# Shaping a nanobody against flagellar FliJ

The target was FliJ from Rhodobacterales, a helical protein of the bacterial flagellar export apparatus. The site lay across two helical stretches, one rich in acidic side chains and the other mixing hydrophobic residues with charged and polar ones.

Target sequence: MSAKRRRALALMERLRGLDIDEVSREMADARSQMEKLTASRTELREKLETERNVTRPEALPYVSSFVEAVTRQIRRIDAKITDLEPVLSKFEDQMRELYREQKVYESVRLRDLRNEQIAAEKRETAEMEELTLLRWNR

Starting nanobody, 117 residues: QVQLQESGGGLVQPGGSLRLSCAASGFTGEILAERWYRQAPGEEREFVAFILTVLGYTNYADSVKGRFTISRDNGKNTLYLQMNSLKPEDTAVYFCVALASGKPPSWGQGTQVTVSS

Here is the predicted structure of the unmutated complex.
Amino acid sequence: MSAKRRRALALMERLRGLDIDEVSREMADARSQMEKLTASRTELREKLETERNVTRPEALPYVSSFVEAVTRQIRRIDAKITDLEPVLSKFEDQMRELYREQKVYESVRLRDLRNEQIAAEKRETAEMEELTLLRWNR
Amino acid sequence: QVQLQESGGGLVQPGGSLRLSCAASGFTGEILAERWYRQAPGEEREFVAFILTVLGYTNYADSVKGRFTISRDNGKNTLYLQMNSLKPEDTAVYFCVALASGKPPSWGQGTQVTVSS
Repeated sequence: MSAKRRRALALMERLRGLDIDEVSREMADARSQMEKLTASRTELREKLETERNVTRPEALPYVSSFVEAVTRQIRRIDAKITDLEPVLSKFEDQMRELYREQKVYESVRLRDLRNEQIAAEKRETAEMEELTLLRWNR
Repeated sequence: QVQLQESGGGLVQPGGSLRLSCAASGFTGEILAERWYRQAPGEEREFVAFILTVLGYTNYADSVKGRFTISRDNGKNTLYLQMNSLKPEDTAVYFCVALASGKPPSWGQGTQVTVSS
């Protein structure tokens, strides 16, 4: 058990932490794009509800064309959301794996440190017992 | 693991333009997102631009909006940063970062951009 091994484990733990930070930033940017798509779809759906309540006869010929155009836009947004969902899922999987790896390095490092502390305590106890015996045998 | 190599940096006068490239090689798999950062001496690393490879969504730092354009050539697996109307405060080492599916983020070595008269 060596301090060199513990320093190497701490470095790996820290490098995973930097990877986690970068993936988290990438995820936040991708989630922001998903939020923009979802908000746009909600706005367009609200426009469709408003137009379904129109009762003026002079507006009726334009309502069908408007509904068709907005419906096409909603379909385009739905397709983009469908394309983006697997990417967000892959970011989440990557985050989970990075956290798992960091936890492994942390656990091994802390166990190694505890083992060194136990070994140091055993050496100190043995030294004190030896000194006590030397006093008795004087 | 993905290997990234930046190029295209150099010395330009204020108002000039440069195009940075970031070529990805090795095991690239599915690249999910790419980003440019920059770092001037004695300063913290600063976000510059982001591209999501699905759908091509982009985002920029406020300091570079309207002047810089991030883009990607999927066929060449190469990321670009077109830098126009360059200012002395754009002087920095520019780094690309790629996140490939199932791999940790990969960083390039950086390319120097110097804007001075």

Residues were numbered sequentially along each chain, without an antibody numbering scheme. All structures, and the direction of every change in binding, were predicted by computation and were not checked by experiment. Each design was made from, and compared with, the best one so far, called the baseline.

## CDR1 and CDR3 across the helices

With Arg35→Thr in CDR1, the nanobody was predicted to bind FliJ less readily. Arg35 had formed salt bridges with the target's Glu26 and Asp29, rested against Arg25 and Glu26, and hydrogen-bonded to the Arg25 backbone. The mutant could not be placed reliably on the target. Threonine removed a positive charge close to target Arg25, but losing the long reach to the acidic residues probably mattered more.

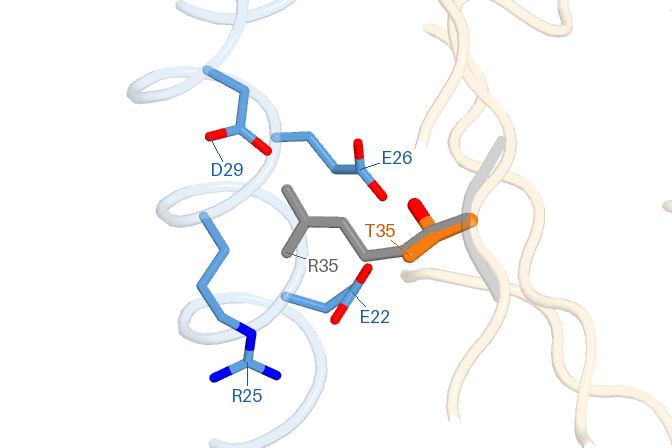
Arg35→Thr is overlaid on the baseline pose, with the old side chain in gray, the new one in orange, and target Glu22, Arg25, Glu26 and Asp29 in blue. These views use one predicted model apiece and draw its polar contacts as dashes; some don't hold up in repeat predictions, and the text doesn't count them.

Under Leu32→Tyr, also in CDR1, the computed affinity moved downward. Leucine had lain against the target's Lys90 and Phe91, whereas tyrosine gave no dependable pose. A lysine's hydrocarbon stem and a phenyl ring make a good surface for leucine, and the larger, more rigid tyrosine may not have fitted there.

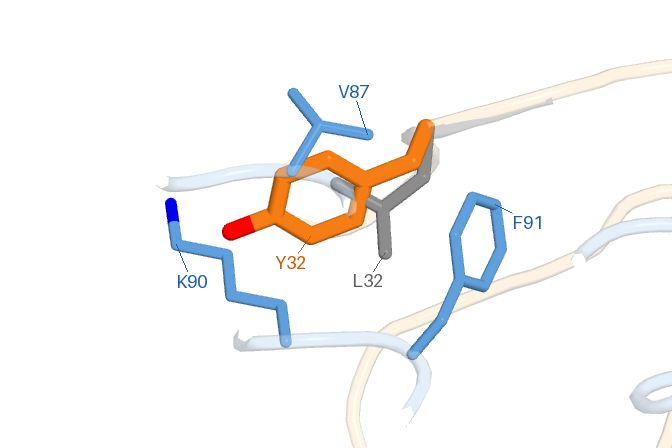
Leu32→Tyr is overlaid on the baseline pose beside target Val87, Lys90 and Phe91.

When Pro105→Asn was introduced in CDR3, the predicted verdict for binding was impairment. The proline ring had sat against the target's Asp19, Glu22 and Val23, and with asparagine the binding position became uncertain. Proline plausibly supplied both a compact packing surface and a restrained backbone. The starting sequence remained the baseline.

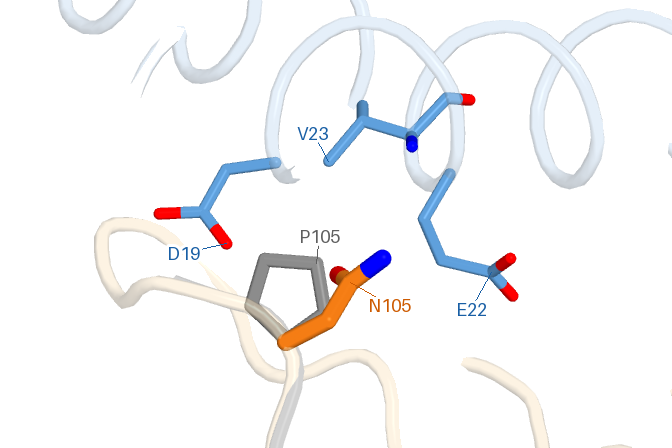
Pro105→Asn is overlaid on the baseline pose beside target Asp19, Glu22 and Val23.

## The CDR2 edge

Swapped into the baseline, Tyr57→Ala greatly boosted predicted binding. Tyrosine had touched the target's Gln33 and Leu37, and alanine kept only Gln33. Elsewhere, binder Leu55 gained packing against target Leu84, while binder Phe50 lost its contact with target Glu26. Removing the bulky ring may have let CDR2 settle more comfortably against the helices, so a side chain that made contacts was not necessarily helping. Ala57 was carried forward.

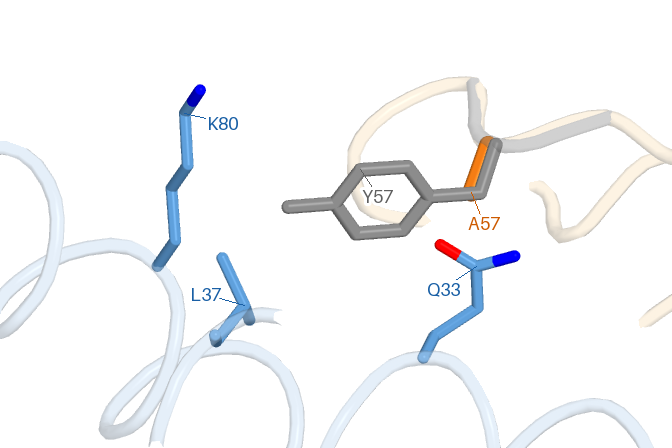
Tyr57→Ala is shown with target Gln33, Leu37 and Lys80.

## The CDR3 loop

Gly102→Glu was evaluated next, and the result was a looser predicted binder than the baseline. Both glycine and glutamate only grazed the target's Gln94. That glutamine gained packing from binder Leu99 and a hydrogen bond from the backbone of binder Ala100, so the contacts did not explain the decline. Glycine, whose backbone freedom may have suited the loop, was kept.

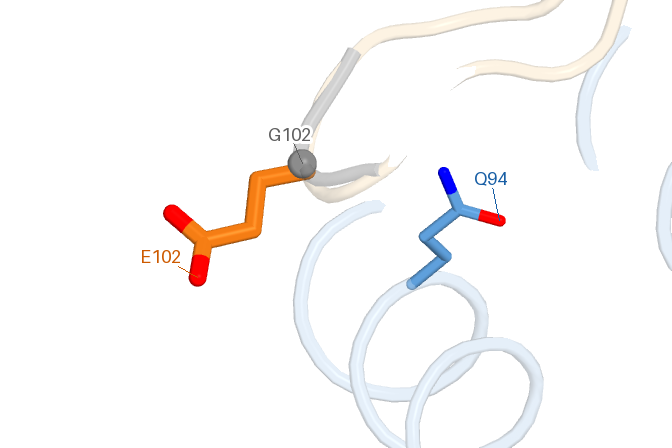
Gly102→Glu is shown with target Gln94.

Once Pro104→Arg was made, binding was expected to be better. Proline had scarcely reached the target's Asp19 and Gln94. Arginine lay against target Arg16, Asp19 and Leu98 and formed salt bridges with Asp19 and Glu101. These gains apparently outweighed the nearby positive charge of Arg16 and the loss of packing between binder Leu52 and target Phe91. Arg104 joined Ala57 in the baseline.

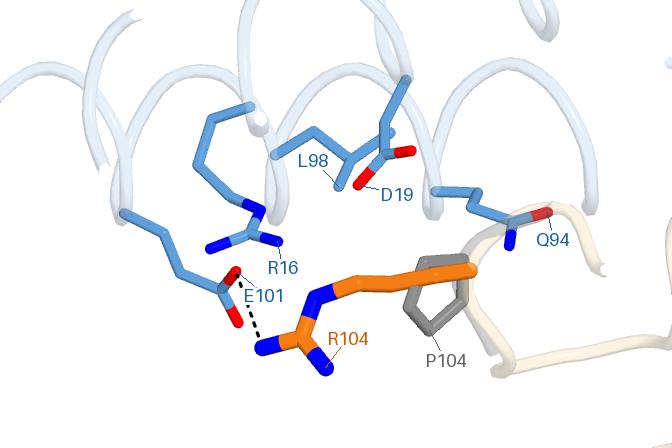
Pro104→Arg is shown with target Arg16, Asp19, Gln94, Leu98 and Glu101.

## The central face and its neighbors

With Leu52→His in CDR2, the nanobody was predicted to bind far less readily. In this baseline Leu52 rested on the target's Leu84, and the histidine mutant found no convincing placement. A polar ring was probably a poor replacement for an aliphatic side chain beside this hydrophobic patch.

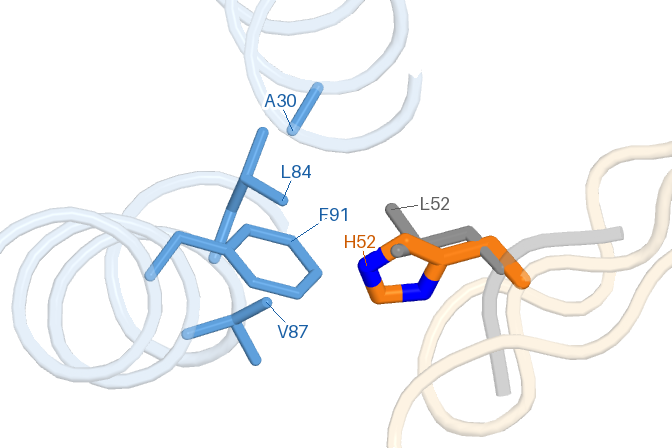
Leu52→His is shown with target Ala30, Leu84, Val87 and Phe91.

Under Glu34→Met in CDR1, the modelled affinity hardly moved. Neither side chain made a lasting contact with FliJ, which probably explained why even removing a charge mattered so little. The baseline kept Glu34.

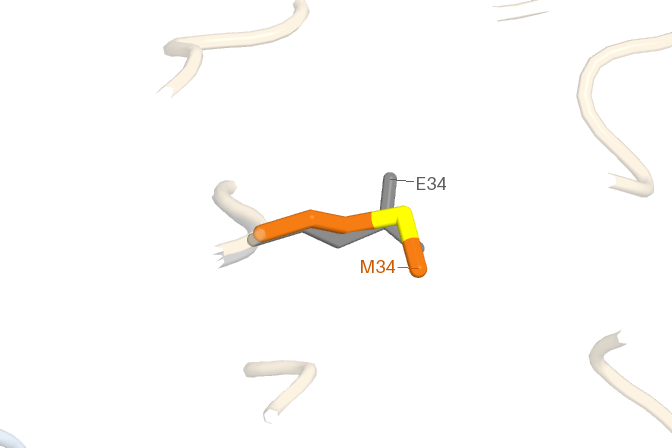
Glu34→Met is shown with no target residue close enough to be drawn.

When Leu52→Ser, Ala57→Thr and Arg104→Thr were introduced together, the computed verdict was weaker binding. The nanobody adopted a different pose. Ser52 lost the leucine's contact with target Leu84, and Thr104 retained none of the arginine's packing or salt bridges. Thr57 merely brushed target Glu49 and Arg52, where alanine had rested on Gln33. Losing both hydrophobic and charged contacts could account for the result, but no single mutation could be blamed, and none was kept.

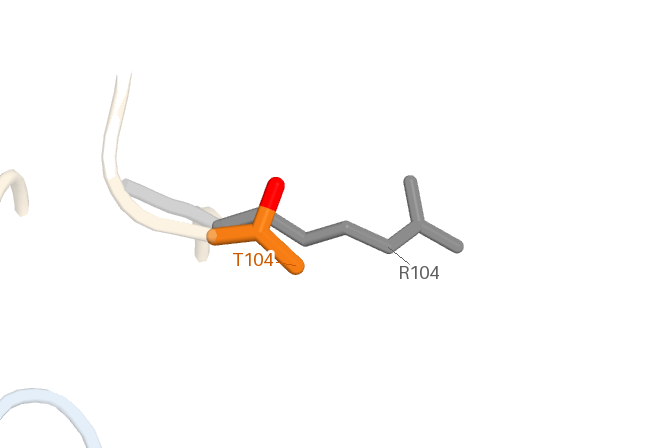
Arg104→Thr is shown with the old binder laid onto the new pose and no target residue close enough to be drawn.

Placed in the baseline, Arg35→Pro severely impaired predicted binding. No reliable complex emerged to replace the one in which arginine had paired with the target's Glu26 and Asp29. Like threonine earlier, proline offered neither charge nor reach. It also lacks a backbone amide hydrogen and may have disturbed the local strand.

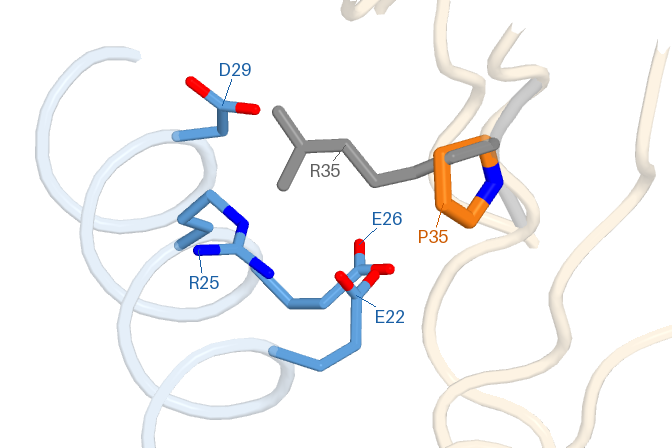
Arg35→Pro is overlaid on the baseline pose beside target Glu22, Arg25, Glu26 and Asp29.

The next design combined Phe50→Leu, Ala100→Val and Pro105→Ala, and it was modelled as a far looser binder than the baseline. In CDR2, Phe50 had leaned on target Asp29. In CDR3, Ala100 had lightly touched target Gln94, and Pro105 had covered target Asp19, Glu22 and Val23. The mutant's placement was too uncertain to assign contacts. The loss agreed with the earlier replacement of Pro105, although either of the other mutations could have contributed.

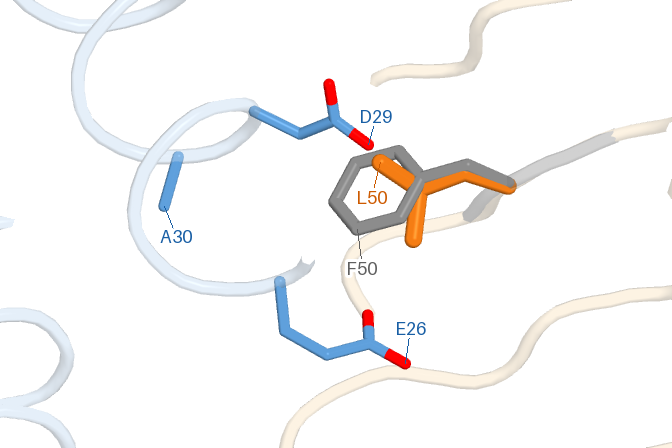
Phe50→Leu is overlaid on the baseline pose beside target Glu26, Asp29 and Ala30.

Once Ala33→Ser, Phe50→His and Leu99→Val were made together, binding was expected to improve. In CDR1, Ala33 had only skimmed the target's Glu26, whereas serine packed against it and formed a hydrogen bond. His50 also hydrogen-bonded to Glu26 and preserved the ring contact with target Asp29. In CDR3, Leu99 had touched target Val23, Glu26, Phe91 and Gln94, and the shorter valine kept only Phe91.

Binder Arg35 also stopped packing on Glu26, while keeping that salt bridge, and no longer sat close to the charge of target Arg25. A reasonable inference was that the Glu26 carboxylate had traded greasy neighbors for hydrogen-bond donors, which offset the cost of burying a charge. The credit belonged to the set, and all three mutations entered the baseline.

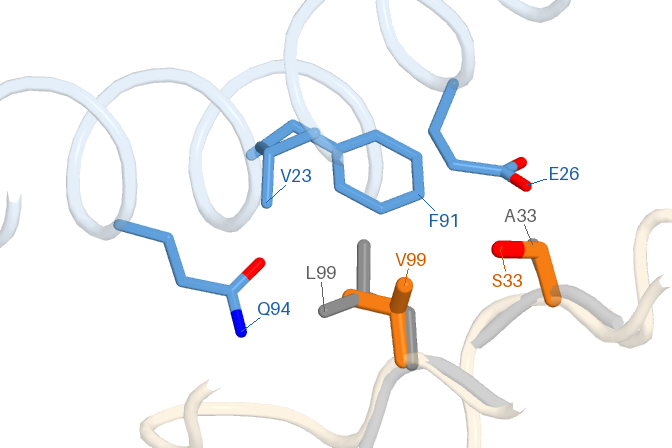
Leu99→Val and Ala33→Ser are shown with target Val23, Glu26, Phe91 and Gln94.

## The acidic helix and the adjoining hydrophobic patch

When Pro105→Arg was introduced, the predicted verdict was a large impairment. Arginine formed salt bridges with the target's Asp19 and Glu22 and still packed on Glu22, but gave up proline's packing on Asp19 and Val23. Glu22 in turn lost its packing with binder Tyr37 and Val97, along with the salt bridge that binder Arg35 made to it in this baseline. Binder Leu52 gained a contact with target Ala30. The new charge pairs seemed to come at the expense of an established network, and every design lacking Pro105 had fared worse, consistent with a need for its compact ring.

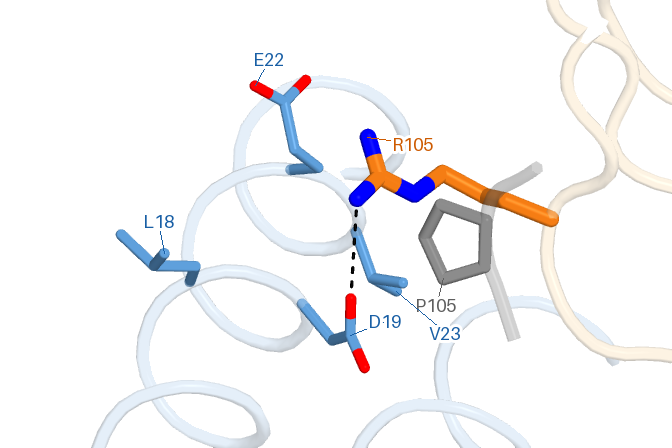
Pro105→Arg is shown with target Leu18, Asp19, Glu22 and Val23.

Swapped into the baseline, Leu32→Val sharply reduced computed binding. Leucine's packing on the target's Lys90 and Phe91 gave way to an unresolved pose. Valine is hydrophobic too, but it is shorter and branches nearer the backbone. Since the larger tyrosine had also lost ground, the position appeared to depend on leucine's particular length and shape.

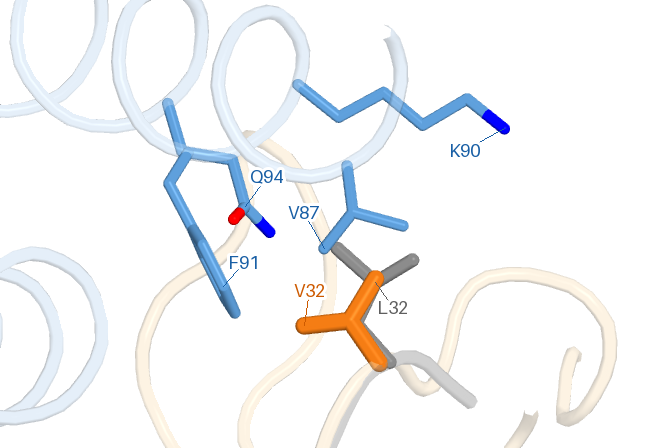
Leu32→Val is overlaid on the baseline pose beside target Val87, Lys90, Phe91 and Gln94.

Ser33→Pro was then evaluated, and it gave a much looser predicted binder than the baseline. Serine had packed against and hydrogen-bonded to the target's Glu26, while proline held no stable contact and the nanobody sat in another pose. The missing hydroxyl, a distorted CDR1 backbone, or both could have been responsible.

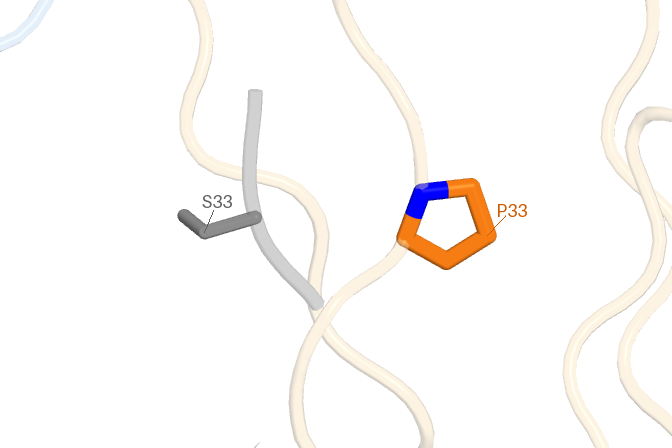
Ser33→Pro is shown with the old binder laid onto the new pose and no target residue near enough to appear.

If Arg35→Tyr was made, binding was expected to be far poorer. Arginine had been bridging to the target's Glu22, Glu26 and Asp29, and the tyrosine mutant had no trustworthy pose. Size and a hydrogen-bonding group were apparently not enough. Threonine, proline and tyrosine differ widely in shape but are all neutral, which pointed to a long, positively charged side chain as the important feature.

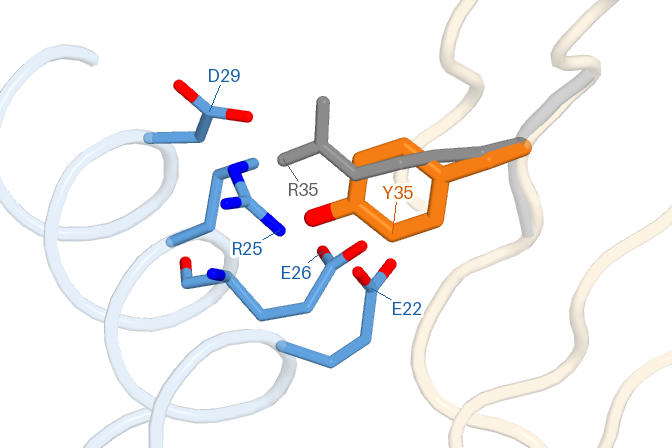
Arg35→Tyr is overlaid on the baseline pose beside target Glu22, Arg25, Glu26 and Asp29.

With Glu30→Asn, Leu55→Asp and Gly102→Asn together, the nanobody was predicted to bind much less readily. Glu30 in CDR1 had formed a salt bridge with target Lys90, Leu55 in CDR2 had nestled against target Lys80 and Leu84, and Gly102 had just reached target Gln94. The mutant could not be positioned with confidence. It removed a charge pair, put a carboxylate at a hydrophobic contact and replaced a flexible glycine, but these possible costs could not be separated. The baseline was retained.

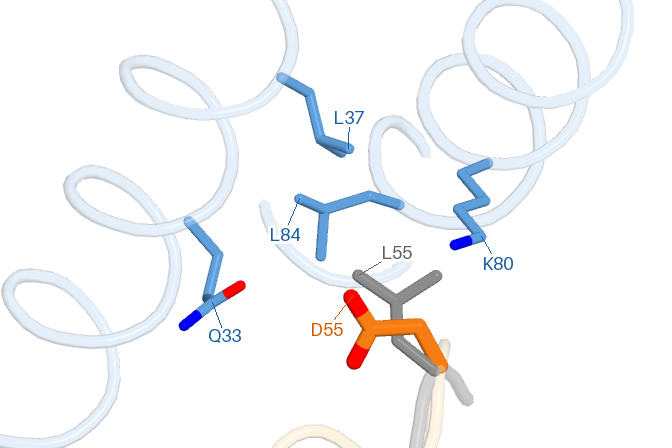
Leu55→Asp is overlaid on the baseline pose beside target Gln33, Leu37, Lys80 and Leu84.

## The whole interface

The best design carried Ala33→Ser, Phe50→His, Tyr57→Ala, Leu99→Val and Pro104→Arg. Its predicted binding was far better than that of the starting nanobody, and its interface was modelled with moderate confidence.

Final sequence: QVQLQESGGGLVQPGGSLRLSCAASGFTGEILSERWYRQAPGEEREFVAHILTVLGATNYADSVKGRFTISRDNGKNTLYLQMNSLKPEDTAVYFCVAVASGKRPSWGQGTQVTVSS

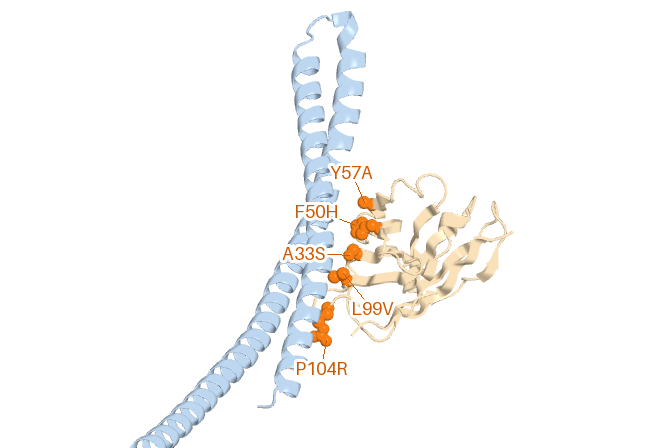
The final complex is shown with FliJ in pale blue, the nanobody in pale orange, and the side chains that differ from the start as orange spheres.

Toward FliJ's acidic residues, the predictions favored well-placed positive charges and hydrogen-bond donors. Binder Arg35 paired with target Glu22, Glu26 and Asp29, and binder Arg104 reached target Glu101. Binder Ser33 and His50, which arrived together with Val99, hydrogen-bonded to target Glu26, while framework Tyr37 did so to target Glu22.

Along the other helix, the favored design offered mainly aliphatic side chains. Binder Leu32 and Val99 met target Phe91, binder Val54 met target Val87, and binder Leu55 met target Leu84, with binder Glu30 pairing with target Lys90 alongside. The predictions also preferred a small alanine at binder position 57, leucine at 52, glycine at 102 and proline at 105.

They argued against neutral replacements for the binder's Arg35, a larger or smaller residue at 32, polar residues at 52, and proline at 33. Added positive charge was favored at 104, where it reached new partners, and disfavored at 105, where it displaced existing contacts.